The target is a YcfA-like protein from Planctomycetia.

Target sequence: MRDLRKILSRFDCWEDPSRGKGSHTVFFREIDGSVFSYPVPTSSHDVCSVYVTGIRKRFNLAPRDGVTDQQFYDD

Starting antibody Fv, numbered sequentially along each chain: VH: EVQLVESGGGLVQPGGSLRLSCAASGFTISDYYIHWVRQAPGKGLEWVASIDPSDGNTYYADSVKGRFTISADTSKNTAYLQMNSLRAEDTAVYYCARLEADENDIYGMDYWGQGTLVTVSS VL: DIQMTQSPSSLSASVGDRVTITCRASQSRNIILAWYQQKPGKAPKLLIYSGARLHSGVPSRFSGSRSGTDFTLTISSLQPEDFATYYCQQDRRQLYTFGQGTKVEIK

All structures and binding outcomes here are a model's predictions, not measurements.

## Design 1

What happens with light-chain N30S in CDR-L1 and Y96P in CDR-L3?

Result: Predicted binding is greatly reduced relative to the starting template. Light-chain Asn30 originally rests against target Trp14, while light-chain Tyr96 has no stable contact. The model cannot place the mutant reliably. Proline may distort CDR-L3, but neither mutation is tested alone.

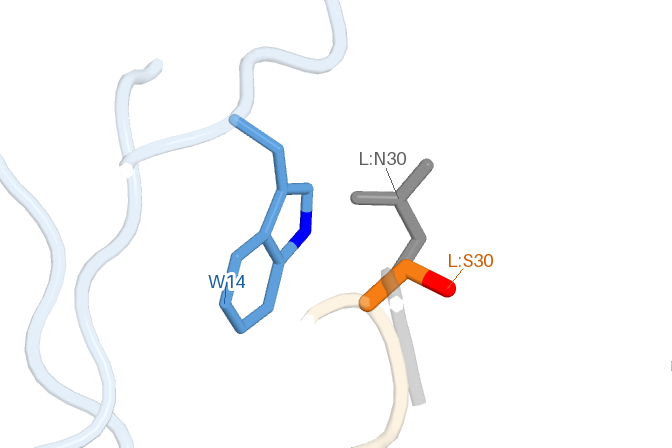
Light-chain N30S near target Trp14, overlaid on the template's pose, with the old side chain gray, the new one orange and the target blue. Each close-up shows one of several predicted models, with close polar atoms joined by dashes; the text goes by what most predictions agree on, which may be fewer bonds.

## Design 2

How does heavy-chain N104Y fare alongside light-chain N30I and I32F?

Result: The design scores far below the template. There, heavy-chain Asn104 in CDR-H3 makes backbone hydrogen bonds to target Ser37 and Arg58, and light-chain Asn30 and Ile32 together cover target Trp14, Phe28 and Val35. The new contacts are uncertain, so crowding by the larger side chains is only a guess.

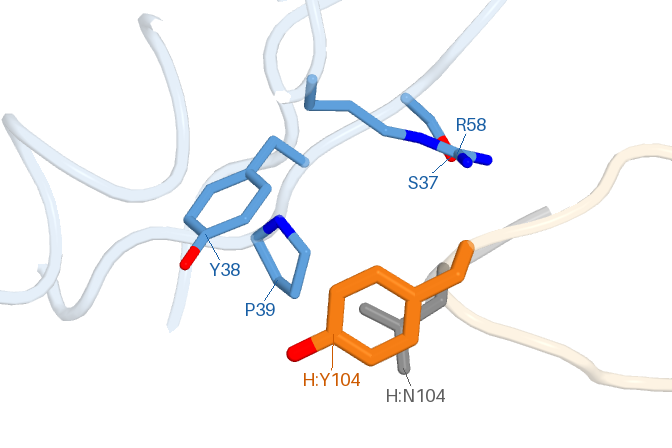
Heavy-chain N104Y with target Ser37, Tyr38, Pro39 and Arg58.

## Design 3

What follows when heavy-chain D52S and D55N join light-chain R53T?

Result: This design underperforms in silico. The mutations remove both CDR-H2 charges that pair with target Lys21, along with a CDR-L2 arginine that contacts target Phe36 and hydrogen-bonds to the Val35 backbone. Small neutral replacements may not compensate, though no dependable complex emerges to show this.

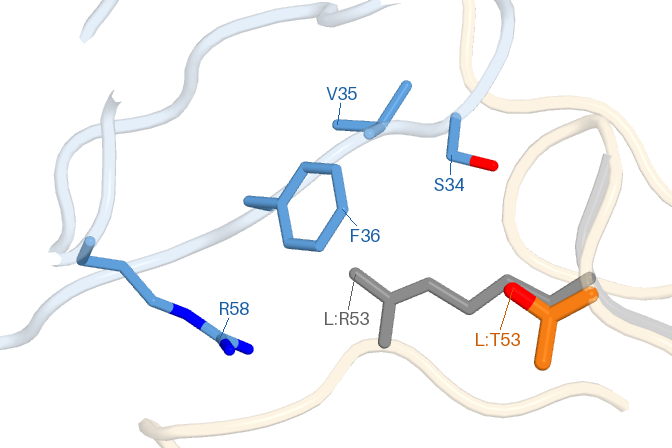
Light-chain R53T with target Ser34, Val35, Phe36 and Arg58.

## Design 4

Do heavy-chain D105W and light-chain A52V shift the prediction?

Result: Predicted binding is essentially unchanged, and the template stays. Heavy-chain position 105, in CDR-H3, trades a salt bridge to target Arg58 and a backbone hydrogen bond to Ser37 for packing against Arg19 and Val26, which may offset the loss. Light-chain Val52 lies against target Gly33 and Ser34, just as alanine does.

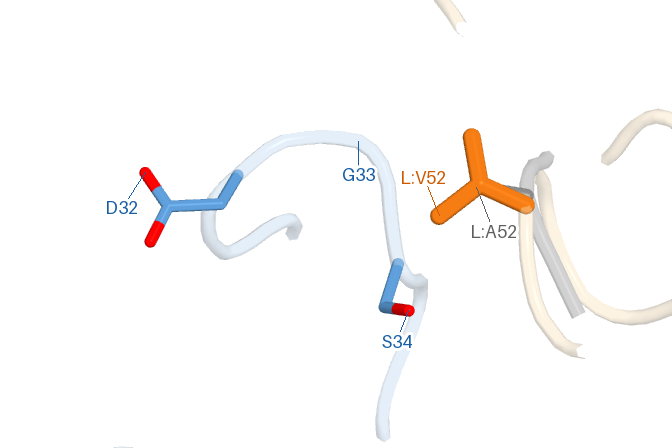
Light-chain A52V with target Asp32, Gly33 and Ser34.

## Design 5

What is the effect of light-chain G51N and A52L in CDR-L2?

Result: The design comes out about level and is not kept. Light-chain Asn51 adds a hydrogen bond to the target Gly33 backbone, while neighboring Leu52 retains contact with target Gly33 but loses Ser34. Elsewhere, heavy-chain Glu103 engages target Lys21 as heavy-chain Asp55 releases it, so gains and losses plausibly cancel.

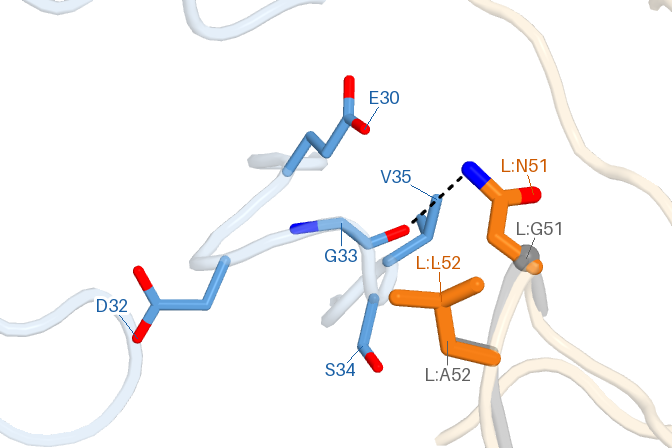
Light-chain G51N and A52L with target Glu30 and Asp32 through Val35.

## Design 6

How do heavy-chain S54W and light-chain N30T compare with the template?

Result: The design is less likely to bind, by the model. A bulky ring replaces the CDR-H2 serine that hydrogen-bonds to target Lys21, and a branched side chain replaces the asparagine beside target Trp14. Either could fit poorly, but the modelled complex is too uncertain to tell.

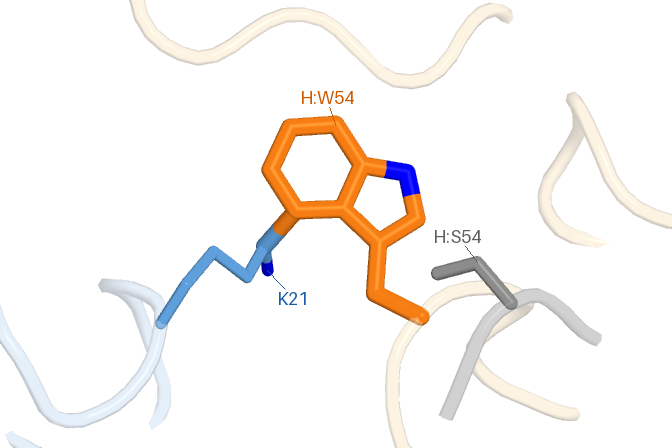
Heavy-chain S54W with target Lys21.

## Design 7

What comes of pairing heavy-chain D105P with light-chain I31F?

Result: The prediction is roughly a tie, leaving the template in place. Heavy-chain Pro105 gives up aspartate's bonds to target Ser37 and Arg58, but nearby heavy-chain Tyr107 picks up target Arg19, Phe28 and Ser37, perhaps compensating. Light-chain Phe31, like isoleucine, only grazes the target around Val35.

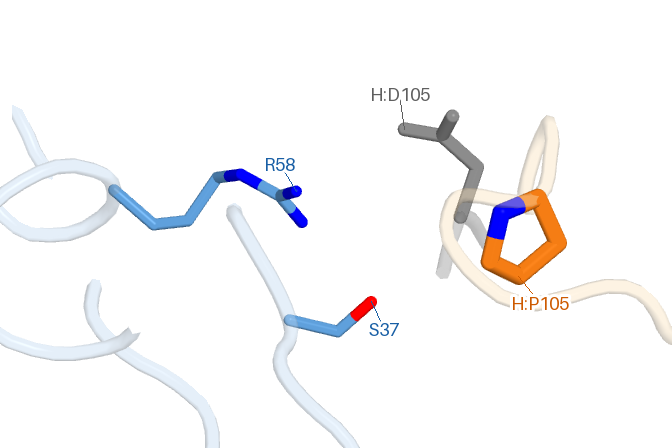
Heavy-chain D105P with target Ser37 and Arg58.

## Design 8

How does the model respond to heavy-chain D52R and L99Q?

Result: Predicted binding is improved, and this becomes the template. Heavy-chain position 52 loses its salt bridge to target Lys21, and the arginine only brushes Ser18, Arg19 and Gly20. Position 99 in CDR-H3 has no stable contact before or after. Heavy-chain Glu103 engages target Gly20 and Lys21 while heavy-chain Asp55 lets go, but that also happens without benefit in design 5, so the contacts leave the gain unexplained.

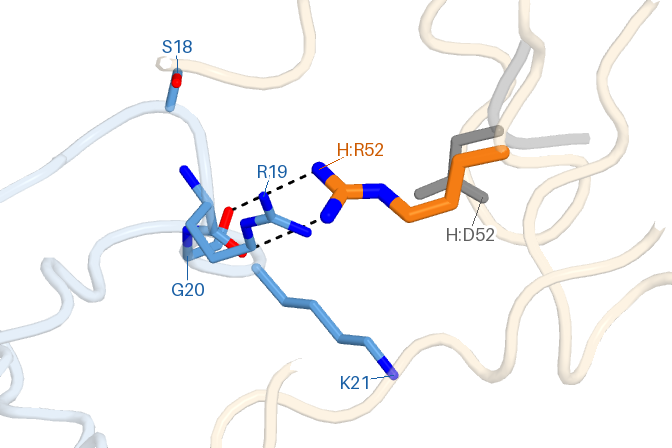
Heavy-chain D52R with target Ser18, Arg19, Gly20 and Lys21.

## Design 9

What do heavy-chain S30T, A101T and N104W do together?

Result: The design outperforms the template in silico, and all three mutations carry forward. Heavy-chain Trp104 keeps the backbone hydrogen bonds to target Ser37 and Arg58, and extends packing from Pro39 alone to Tyr38 and Arg58 as well. Heavy-chain Thr30 still lacks a stable contact, and Thr101 still only skims target Lys21. The broad indole ring is thus a plausible contributor, although its effect is not isolated.

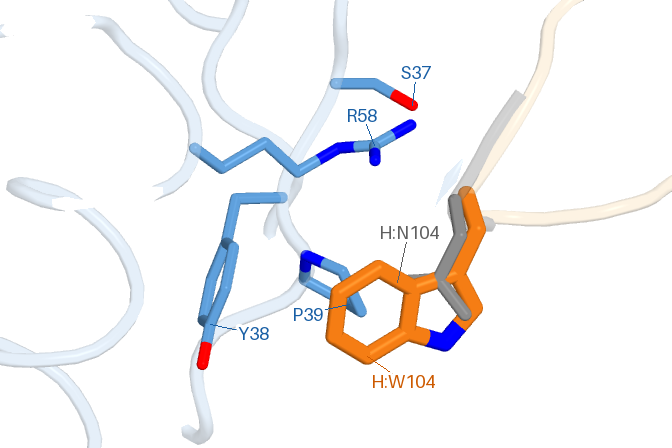
Heavy-chain N104W with target Ser37, Tyr38, Pro39 and Arg58.

## Design 10

Where do heavy-chain R52S and light-chain R53F leave the design?

Result: It comes out behind in the prediction. In the current template, heavy-chain Arg52 hydrogen-bonds to the target Ser18 backbone, apparently beyond serine's reach. Light-chain Phe53 lies against target Ser34 and Phe36 but loses arginine's hydrogen bond to the Val35 backbone. Either missing bond could matter.

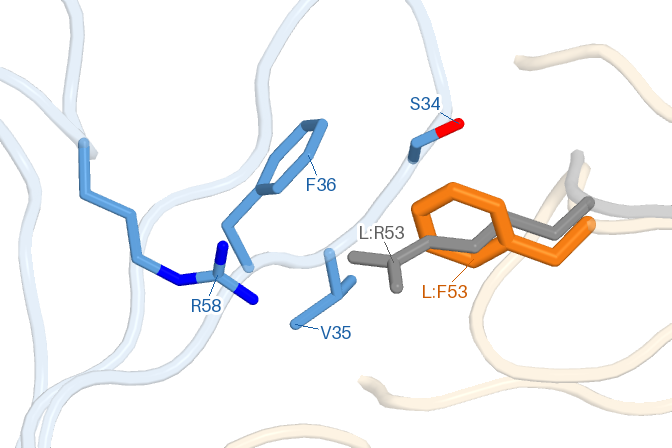
Light-chain R53F with target Ser34, Val35, Phe36 and Arg58.

## Design 11

What is predicted for heavy-chain T101K with light-chain N30A?

Result: The pair scores below the template. Heavy-chain Lys101 loses threonine's faint contact with target Lys21, possibly through charge repulsion, while light-chain Ala30 still meets target Trp14. These small contact changes do not clearly explain the drop.

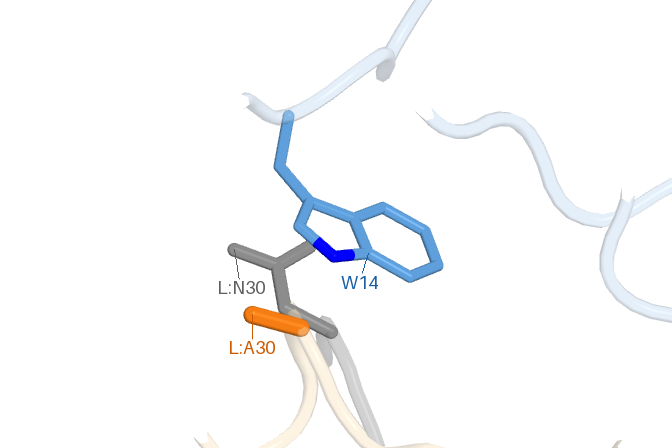
Light-chain N30A with target Trp14.

## Design 12

How do heavy-chain T101S and W104D play out in CDR-H3?

Result: Predicted binding is reduced. Heavy-chain Ser101 gains hydrogen bonds to target Lys21. Heavy-chain Asp104 preserves the backbone bonds but sheds tryptophan's packing against target Tyr38, Pro39 and Arg58, suggesting that this buried surface is worth more than the added polar contacts.

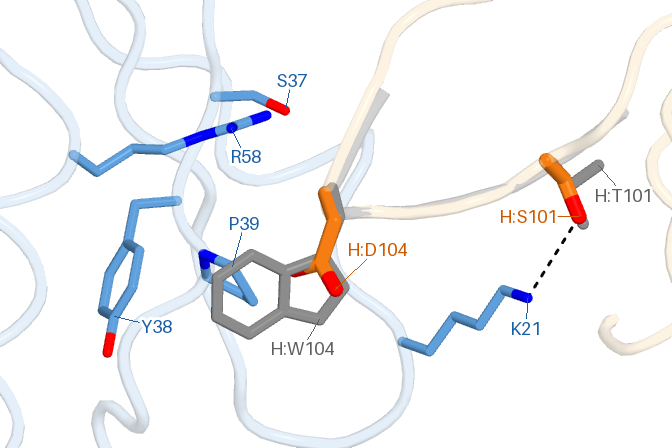
Heavy-chain W104D and T101S with target Lys21, Ser37, Tyr38, Pro39 and Arg58.

## Design 13

What if light-chain N30I and R93L make CDR-L1 and CDR-L3 more hydrophobic?

Result: By the model, binding becomes less likely. Light-chain Ile30 maintains contact with target Trp14. Light-chain Leu93 presses against target Asp16, which arginine contacts only lightly, and a nonpolar neighbor may suit that carboxylate less well than a positive one. Light-chain Arg53 also loses its packing with target Phe36.

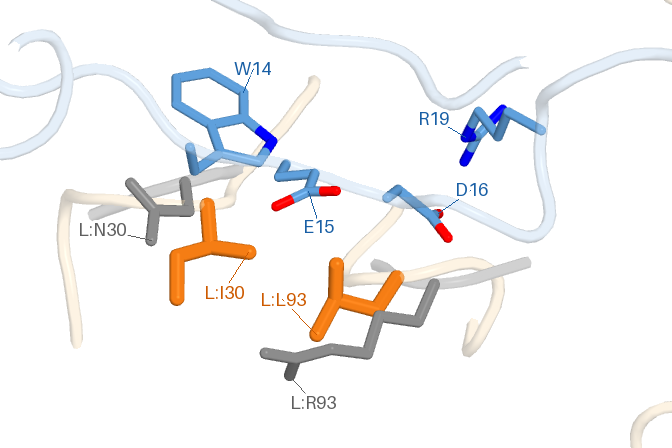
Light-chain R93L and N30I with target Trp14, Glu15, Asp16 and Arg19.

## Design 14

How does heavy-chain T101R perform with light-chain N30V?

Result: The combination underperforms in silico. Heavy-chain Arg101 reaches further than threonine, hydrogen-bonding to the target Gly20 backbone and lying along Lys21, while light-chain Val30 loses target Trp14. That loss, or the positive charge near target Lys21, may outweigh the new contacts.

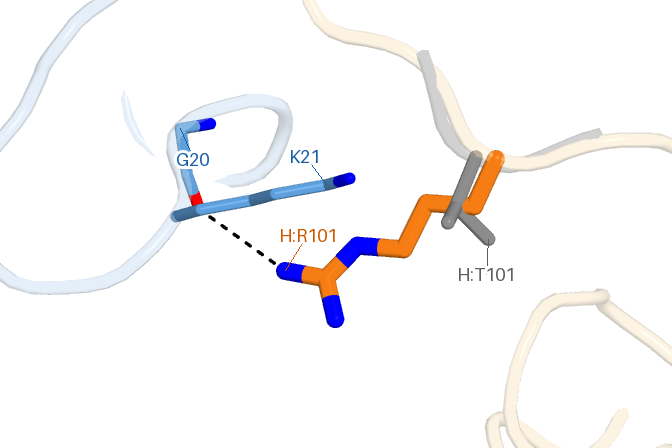
Heavy-chain T101R with target Gly20 and Lys21.

## Design 15

What happens when heavy-chain D105E and light-chain D91E lengthen two acidic side chains?

Result: The design comes out ahead in the prediction and becomes the template. Heavy-chain Glu105 exchanges the salt bridge with target Arg58 for a backbone hydrogen bond to Ser37. Light-chain Glu91, in CDR-L3, keeps its salt bridge to target Arg19 despite nearing the negative Asp16, and light-chain Tyr96 now hydrogen-bonds to that arginine too. This fuller network may help, though the mutations cannot be credited separately.

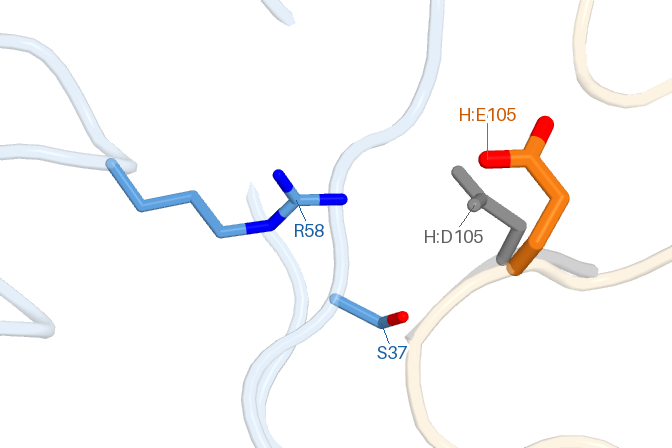
Heavy-chain D105E with target Ser37 and Arg58.

## What the predictions favor

Design 15 is the best overall and scores far above the start, with moderate confidence in its predicted interface. It carries heavy-chain S30T, D52R, L99Q, A101T, N104W and D105E, plus light-chain D91E.

Final sequence: VH: EVQLVESGGGLVQPGGSLRLSCAASGFTITDYYIHWVRQAPGKGLEWVASIRPSDGNTYYADSVKGRFTISADTSKNTAYLQMNSLRAEDTAVYYCARQETDEWEIYGMDYWGQGTLVTVSS VL: DIQMTQSPSSLSASVGDRVTITCRASQSRNIILAWYQQKPGKAPKLLIYSGARLHSGVPSRFSGSRSGTDFTLTISSLQPEDFATYYCQQERRQLYTFGQGTKVEIK

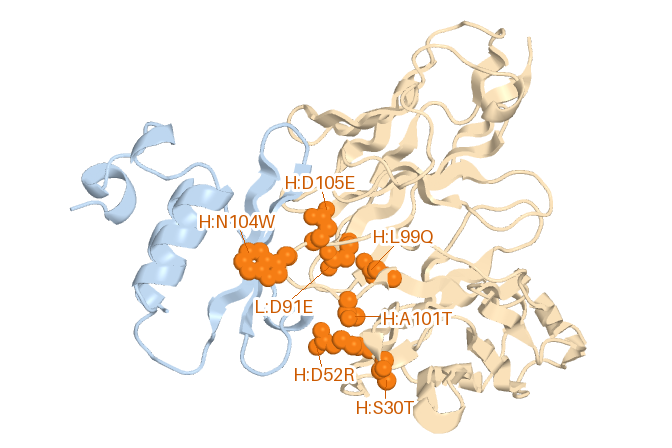
The final complex, with the target pale blue, the binder pale orange and side chains that differ from the start as orange spheres.

The predictions favor a binder that hydrogen-bonds along the target strand containing Val35 and Ser37 while covering the hydrophobic surface nearby. Heavy-chain Glu103, Trp104 and Glu105 and light-chain Ser50 and Arg53 supply the bonds. Heavy-chain Trp104 spreads a large ring over target Tyr38, Pro39 and Arg58, while heavy-chain Ile106 and light-chain Ile32 cover target Phe28.

Around target Ser18 and Arg19, the favored arrangement is polar: a long hydrogen-bond donor at heavy-chain 52, an acid at light-chain 91, and light-chain Gln94 and Tyr96. The starting salt bridges to target Lys21 and Arg58 appear dispensable.

The predictions argue against replacing light-chain Asn30 or Arg53, and against serine at heavy-chain 52, a positive charge at 101 or aspartate at 104. An aromatic ring at heavy-chain 104 is no guarantee either, since the tyrosine design falls far behind. Each caution is tentative, because it comes from mutations made in combination.